# Substitutions in a nanobody designed against a transcription elongation factor

The target is a transcription elongation factor from Thermoprotei.

Target sequence: MGRRRKKRAIRKPHWRERRPPKVFQCPVCGAVSVVVKIEENEDGTRTAFISCSNPKCRMRSKIDNVPRLFTPVDVYSMFMDLYTEGKIKIWFEEAEEIEMERESGGVSEEEEE

Starting nanobody (each chain is numbered sequentially, with no antibody scheme): EVQLVESGGGLVQAGGSLRLFCAASGFSISDYNMAWLRQAPGKRREWVAYIMKNGTPAYADSVRDRFTISRDNAKNTVSLQMNSLKPEDTAIYFCAANNSPSPSAMYNERAYDHWGQGTQVTVSS

A model of the two together, with the target as the first chain:
């Protein structure tokens, strides 16, 4: 009894390798709304962007020169340590709606001297 | 008497730098979040920079790469270093304080317990 033919299983292995971004708790507003995105720059360095998607908060931060093996979880942990120690700056995307108005072709305008 | 007094404003060319100072008297800033707001002619006052009690600084997006807020609790002062100034930075700059734990307080003028009278910054092109 050496060999067996197998039916193909109905399993879809490895789709977890394309995992959705983890969402973390925001230290400013408390909502589970923080997403970390790590981008590689042209010079090979990596920058992490930390964003709160809560529209009542919209906290932003970034960490430059992220170690190559850092995952979003590692970045979030580093951010929380720096935030708690007051060693990282944050900013807030404008909460007021800034609508994108499309401008149609030009009309004459006068310049004054 | 509780007072916030701004200084360091003036006229500067675009691309230049200024450092604003805010001195508090009558209360300790160590119990407060501190902010800089500004008002340009004909515009509403807008939030610019904020520094939490724990020292964490926060900025409006338009200034986050050019301005630095700092606090010195021992001297009871707050400062705003403004680099790479642009004509749109022209405004009266106000120092303000709140003791709210809520981050939304930084956008709400009514949440600020104490205000300075402002210092003029003018950036010529």
């Amino acid at each position: 009894m050496g060999r067996r033919r197998k039916k193909r299983a109905i399993r879809k292995p490895h789709w977890r390798e394309r995992r959705p971004p983890k969402v973390f708790q925001c230290p400013v507003c408390g909502a589970v709304s923080v997403v970390v995105k790590i981008e590689e720059n042209e010079d090979g360095t990596r920058t992490a962007f930390i964003s709160c998607s809560n529209p009542k908060c919209r906290m932003r931060s970034k960490i430059d020169n992220v170690p190559r093996l850092f995952t979003p979880v590692d970045v979030y942990s580093m951010f929380m340590d720096l935030y708690t120690e007051g060693k990282i700056k944050i900013w807030f995307e404008e909460a007021e709606e800034i609508e994108m108005e499309r401008e149609s072709g030009g009309v004459s305008e006068e310049e004054e001297e | 008497e509780v007072q916030l007094v701004e200084s360091g404003g003036g006229l500067v060319q675009a691309g230049g730098s200024l450092r604003l100072f805010c001195a508090a008297s009558g209360f300790s800033i160590s119990d407060y979040n501190m902010a800089w707001l500004r008002q340009a002619p004909g515009k509403r006052r807008e939030w610019v920079a904020y520094i939490m009690k724990n020292g964490t600084p926060a900025y409006a997006d338009s200034v986050r790469d050019r301005f630095t807020i700092s606090r010195d609790n021992a001297k009871n002062t707050v400062s705003l270093q403004m680099n790479s100034l642009k004509p749109e930075d022209t405004a009266i700059y106000f120092c303000a304080a709140n003791n709210s734990p809520s981050p939304s307080a930084m956008y709400n003028e009514r949440a600020y317990d104490h205000w300075g009278q402002g210092t003029q910054v003018t950036v010529s092109s």

All structures and binding effects described here come from computation rather than experiment.

## Thr56Val

In the starting design, the initial reference, the binder's CDR2 residue Thr56 hydrogen-bonds to the backbone of target Tyr83 and packs against target Tyr83 and Ile90. What does valine do here?

Prediction: The substitution is neutral in the calculation and is not kept. Val56 loses the hydrogen bond but retains both packing partners, suggesting that threonine's shape matters more than its hydroxyl.

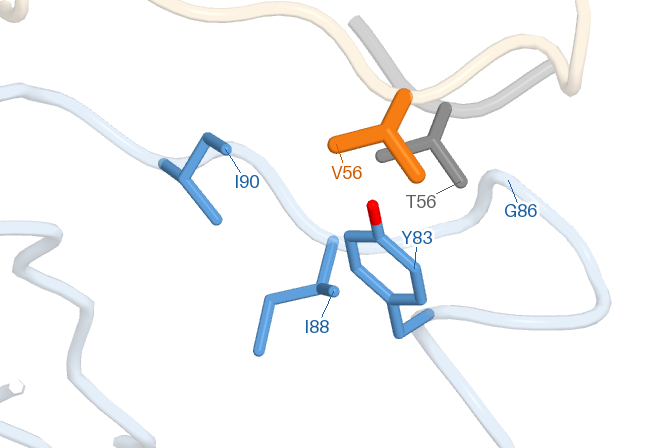
Thr56Val, with the old side chain gray, the new one orange, and target Tyr83, Gly86, Ile88 and Ile90 blue. In every panel, a dashed line is a polar contact in that particular model; the description keeps to bonds found in a majority of the models.

## Ala58Leu

Binder Ala58, in CDR2, rests against target Ile90 and Phe92. How does the larger leucine fare?

Prediction: Computed binding goes down, and the reference stands. The variant cannot be placed reliably on the target. Leucine suits these hydrophobic neighbors chemically, so the likely problem is lack of room.

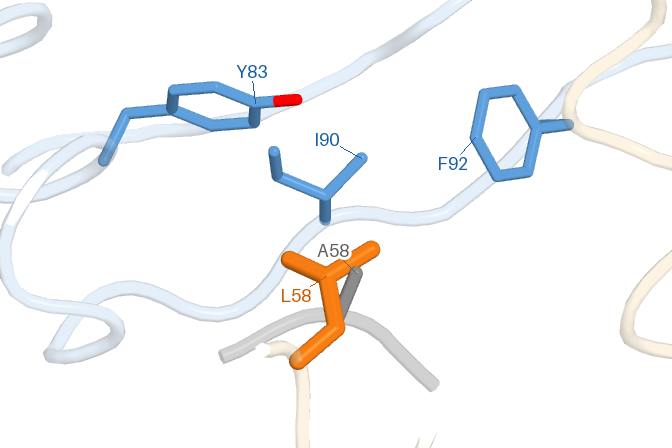
Ala58Leu with target Tyr83, Ile90 and Phe92.

## Ala58Ile+Pro103Tyr

Binder Ala58 touches target Ile90 and Phe92, while Pro103 in CDR3 touches target Val28. What follows from enlarging both?

Prediction: The pair is disfavored by the calculation and dropped. No dependable binding geometry emerges. Crowding at position 58 would agree with the leucine result, but either substitution could be responsible.

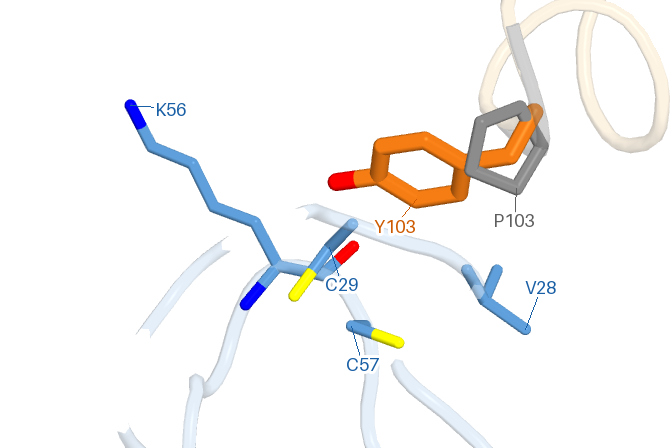
Pro103Tyr, overlaid on the reference pose, with target Val28, Cys29, Lys56 and Cys57.

## Thr56Lys

Binder Thr56 lies against target Tyr83 and Ile90. What happens with a long, positively charged lysine?

Prediction: Lysine is predicted to be deleterious and is set aside. Its contacts are uncertain, but a charged group may be costly to shelter beside these largely nonpolar side chains.

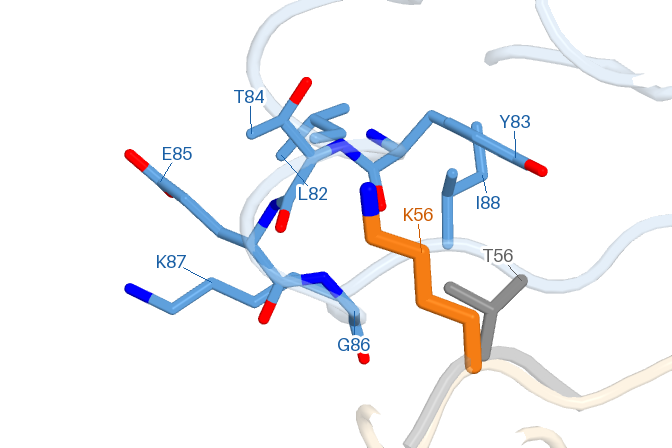
Thr56Lys, overlaid on the reference pose, with target residues Leu82 through Ile88.

## Tyr59Met

Tyr59 in the binder's CDR2 packs against target Lys89 and forms backbone hydrogen bonds with target Ile90 and Phe92. How does methionine compare?

Prediction: The modelled interface deteriorates, so tyrosine stays. The complex is too uncertain to assign contacts. Methionine has the same backbone groups, which suggests that the tyrosine side chain helps steady the pairing with the target strand.

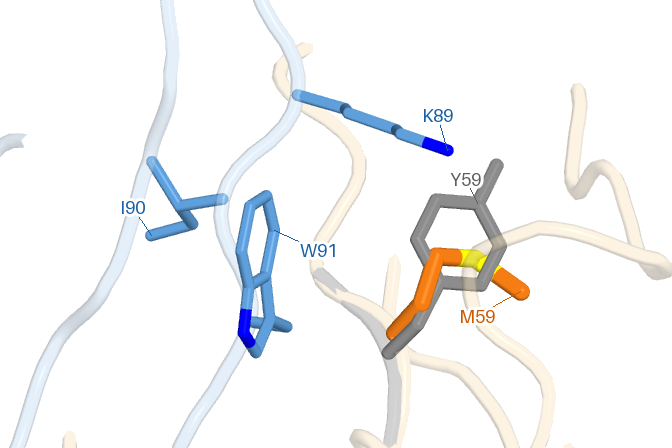
Tyr59Met, overlaid on the reference pose, with target Lys89, Ile90 and Trp91.

## Thr56Asp

Binder Thr56 offers a hydrogen bond to target Tyr83 and packing surface to target Tyr83 and Ile90. What is the effect of aspartate, similar in size but negative?

Prediction: Computed binding falls, and the variant is discarded. With no trustworthy structure, one can only infer that this site tolerates charge of either sign poorly.

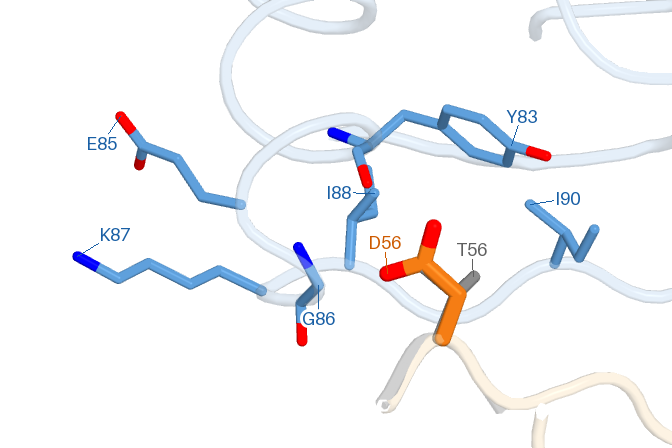
Thr56Asp, overlaid on the reference pose, with target residues including Tyr83, Glu85 and Ile90.

## Tyr59Asp+Tyr107Leu

Binder Tyr59 runs along target Lys89, Ile90 and Phe92, and Tyr107 in CDR3 leans on that same Phe92. What if both rings are replaced?

Prediction: The calculation disfavors this variant, and the reference is unchanged. No clear bound arrangement results. Losing Tyr59 may be enough to explain this, so leucine at 107 cannot be judged separately.

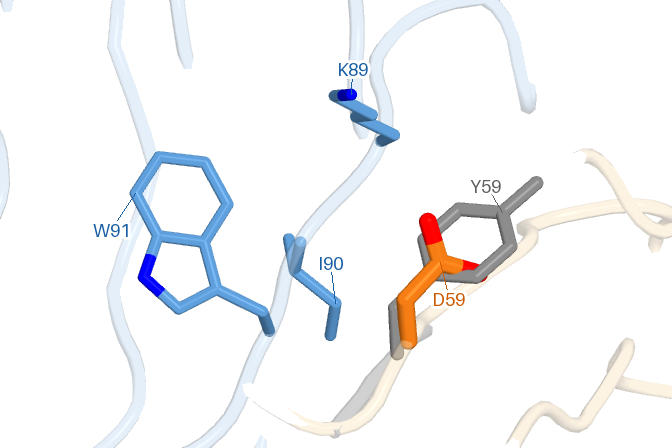
Tyr59Asp, overlaid on the reference pose, with target Lys89, Ile90 and Trp91.

## Asn54Arg

Binder Asn54, in CDR2, only grazes target Tyr83, Thr84, Glu85 and Gly86, at the end of a helix. What does arginine change?

Prediction: Computed binding is about level, and asparagine stays. The binder shifts, and Arg54 finds no lasting partner, consistent with a side chain at the rim of the interface.

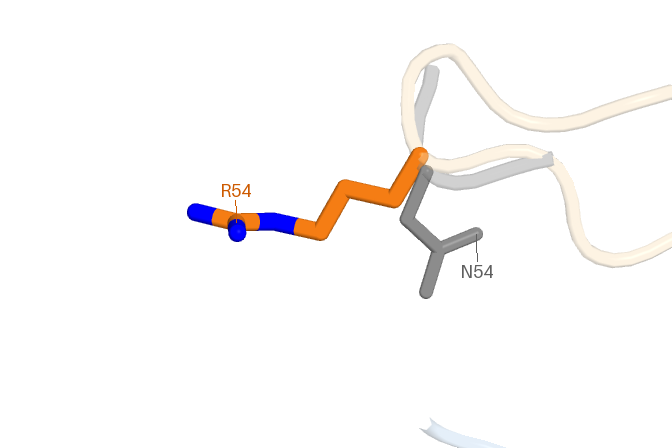
Asn54Arg, with the old binder overlaid on the new pose and no target residue near enough to draw.

## Pro57Thr+Ser104Leu

Binder Pro57, in CDR2, touches target Lys89 and shares a backbone hydrogen bond with target Ile90. Ser104 in CDR3 has no consistent partner. How do threonine and leucine fare together?

Prediction: The pair is favored by the calculation and becomes the reference. The binder repositions, with Thr57 bonding backbone to backbone with target Ile88 and Ile90, and Leu104 packing against target Val28 and Cys29. Unlike proline, threonine has a backbone NH to extend strand pairing, while leucine adds hydrophobic surface. Either or both could account for the gain.

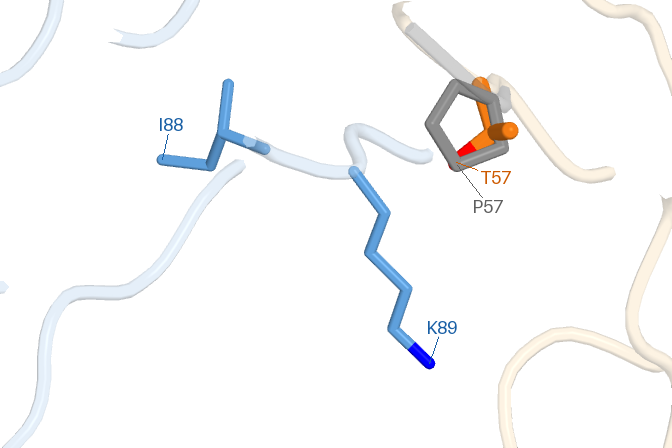
Pro57Thr, with the old binder overlaid on the new pose, beside target Ile88 and Lys89.

## Tyr59Ile

Binder Tyr59 still lies against target Lys89 and pairs with the backbone of target Ile90 and Phe92. What does isoleucine, common in strands, do here?

Prediction: Computed binding drops sharply, and the reference holds. The binder has no well-defined placement. As with methionine, hydrophobicity alone seems unable to replace a flat ring lying along the lysine's carbon chain.

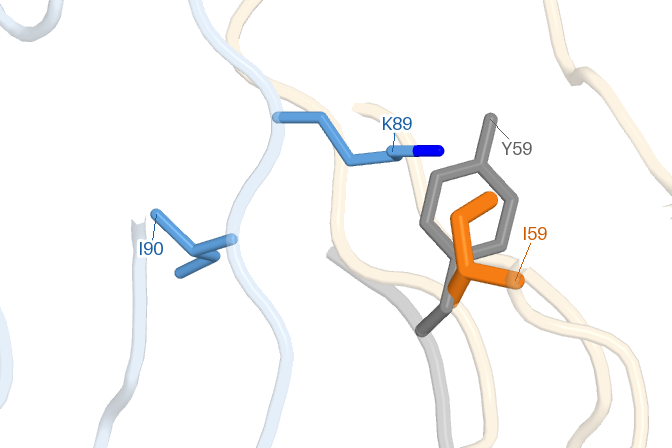
Tyr59Ile with target Lys89 and Ile90.

## Tyr59Asp+Met106His

Binder Tyr59 contacts target Lys89, Ile90 and Phe92, and Met106 in CDR3 also meets that Phe92. What comes of making both more polar?

Prediction: The variant is predicted to be strongly deleterious and is dropped. It yields no reliable complex. Both substitutions may remove useful packing, though their shares cannot be separated.

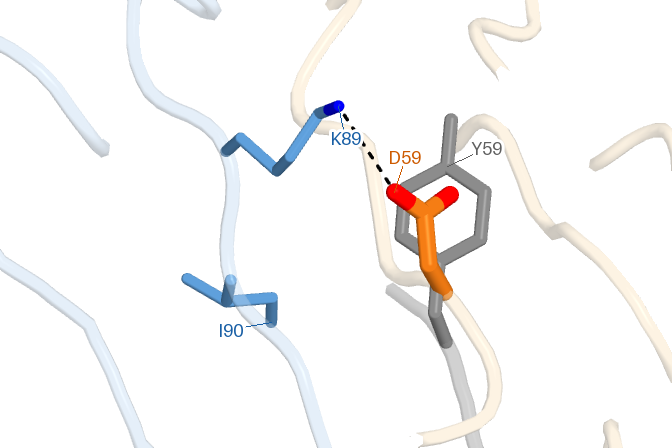
Tyr59Asp with target Lys89 and Ile90.

## Glu109Tyr

Binder Glu109, in CDR3, makes no persistent contact with the target. Does a tyrosine alter the picture?

Prediction: The change is predicted to be neutral and is not carried forward. Tyr109 reaches Met100 and Glu103 in the target's acidic tail, which may be too mobile for such contacts to add much.

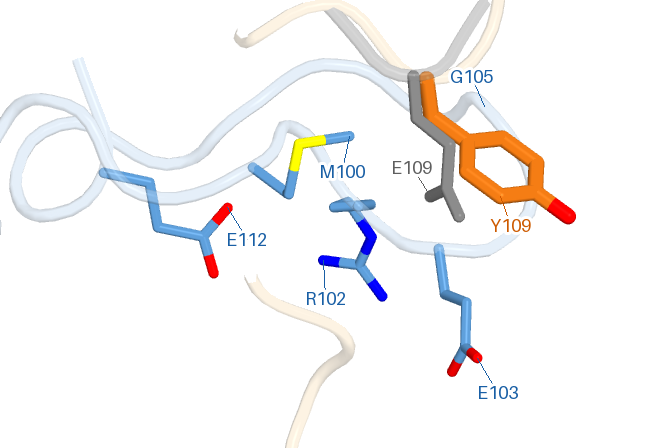
Glu109Tyr with target Met100, Arg102, Glu103, Gly105 and Glu112.

## Thr56Tyr

In the current reference, binder Thr56 packs against target Tyr83 and hydrogen-bonds to its backbone. How is an aromatic ring received?

Prediction: The modelled interface deteriorates severely, and the variant is rejected. Its contacts cannot be assigned with confidence. Tyrosine is uncharged, so the site probably limits size as well as charge.

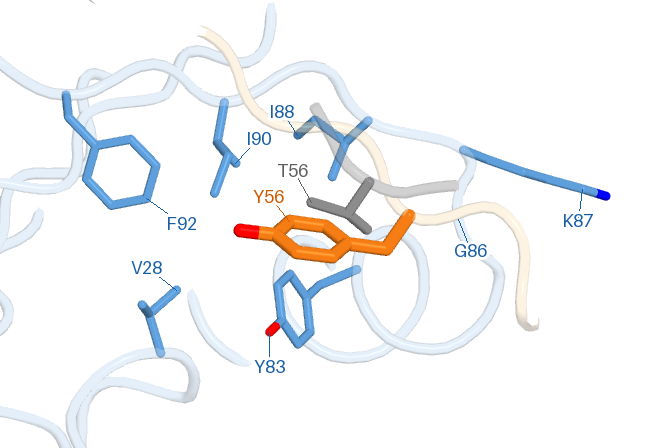
Thr56Tyr with target residues including Tyr83, Gly86, Ile88 and Ile90.

## Pro103Arg+Arg110Tyr

In the binder's CDR3, Pro103 sits against target Val28, while Arg110 has no regular partner. What results from changing both?

Prediction: The calculation strongly disfavors the pair, leaving the reference in place. No convincing pose is found. Putting a long, charged residue beside target Val28 is a plausible cause, but the substitution at 110 could contribute.

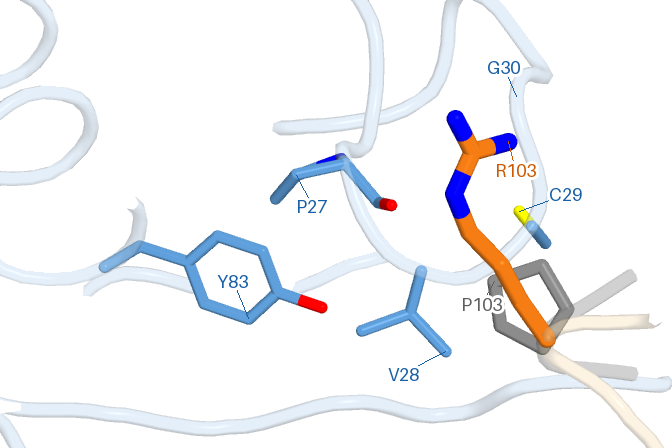
Pro103Arg with target Pro27, Val28, Cys29, Gly30 and Tyr83.

## Thr56Val with Thr57 and Leu104 present

Binder Thr56 now touches only target Tyr83, through packing and a hydrogen bond. What does valine do in this setting?

Prediction: Computed binding goes up, making this variant the reference. Val56 packs against target Tyr83, Gly86 and Ile90. The hydroxyl's hydrogen bond disappears, as does one from binder Asn54 to the backbone of target Thr84, but broader nonpolar contact apparently outweighs them. The same substitution is neutral in the starting design, so its value may depend on the shifted pose.

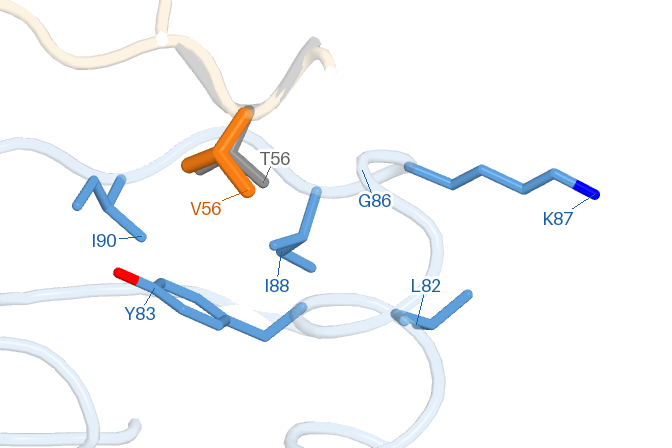
Thr56Val with target Leu82, Tyr83, Gly86, Lys87, Ile88 and Ile90.

## Tyr107Phe

Binder Tyr107 rests on target Phe92. What is the effect of removing its hydroxyl?

Prediction: The modelled interface improves, and Phe107 joins the reference. The ring still meets target Phe92, and the binder's framework residue Asp61 gains a backbone hydrogen bond with that residue. A fully nonpolar ring may settle more comfortably here, allowing the strand pairing to lengthen.

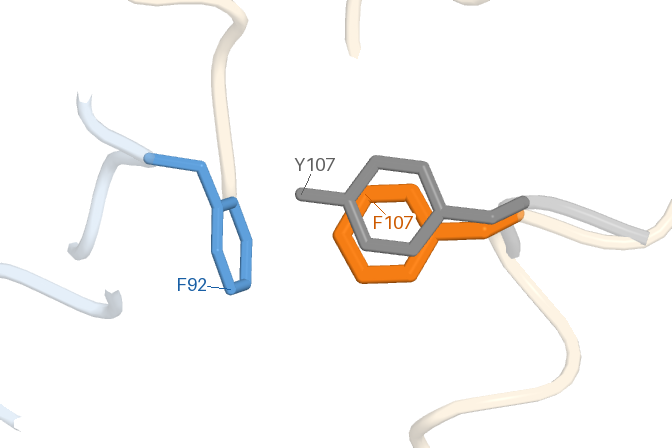
Tyr107Phe, with the old binder overlaid on the new pose, beside target Phe92.

## Arg110Lys

Binder Arg110 has no stable contact with the target. How does lysine, with the same charge, compare?

Prediction: Computed binding is essentially unchanged, so arginine remains. Lys110 merely brushes target Glu111, probably too lightly to matter.

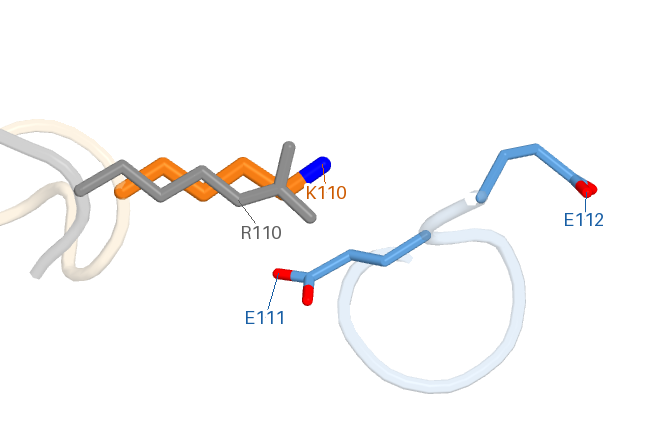
Arg110Lys with target Glu111 and Glu112.

## Pro103Ala+Met106Pro

Binder Pro103 contacts target Val28, and binder Met106 contacts target Phe92. What happens when CDR3 loses one proline and gains another?

Prediction: Computed binding falls steeply, and neither substitution is kept. Ala103 still touches target Val28, and binder Leu104 gains contact with target Cys57. However, Pro106 loses hold of target Phe92, and binder Asp61 loses its backbone bond to that residue. This points toward position 106, although neither substitution is tested alone.

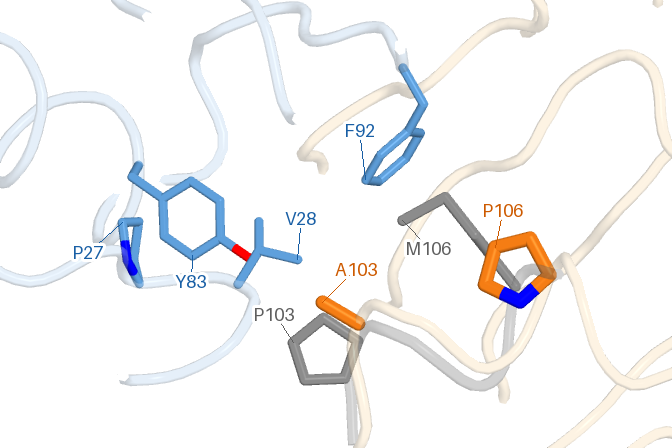
Pro103Ala+Met106Pro with target Pro27, Val28, Tyr83 and Phe92.

## Thr56Val+Pro57Thr+Ser104Leu+Tyr107Phe

The best design overall carries these four substitutions. The calculation favors it over the start by a wide margin and models its interface with confidence.

Final sequence: EVQLVESGGGLVQAGGSLRLFCAASGFSISDYNMAWLRQAPGKRREWVAYIMKNGVTAYADSVRDRFTISRDNAKNTVSLQMNSLKPEDTAIYFCAANNSPSPLAMFNERAYDHWGQGTQVTVSS

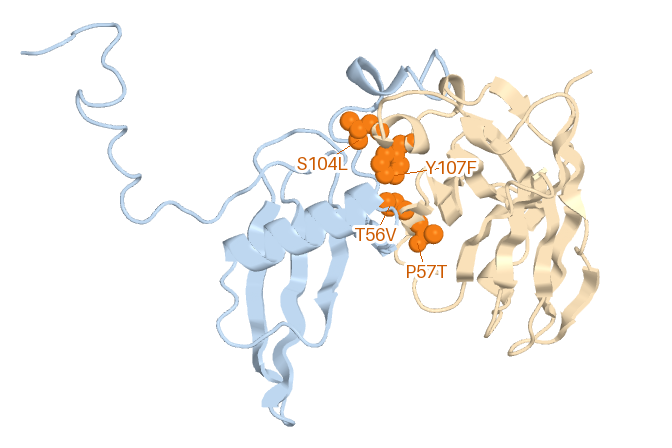
The final complex, with the target pale blue, the binder pale orange, and side chains that differ from the start as orange spheres.

## What this target wants from a binder

The predictions favor a binder that pairs its backbone with target residues Ile88 through Phe92, here using Thr57, Tyr59 and Asp61. A free backbone NH at binder position 57 appears useful, though it is tested only together with Leu104. Position 58 prefers alanine to bulkier residues, and position 59 prefers tyrosine, lying against target Lys89. Position 56 favors a compact, uncharged side chain, best supplied by valine against target Tyr83 and Ile90.

Hydrophobic packing completes the modelled interface. Binder Trp47, Met106 and Phe107 gather around target Phe92, with phenylalanine preferred to tyrosine at 107, while binder Pro103 and Leu104 cover the patch at target Val28 and Cys29.

The predictions argue against charge or a large ring at binder position 56, bulk at 58, and loss of Tyr59. Replacing Pro103 or Met106 also looks risky, on evidence from paired substitutions only. The single substitutions at 54, 109 and 110 leave computed binding about the same, even when they add contact with the target's tail.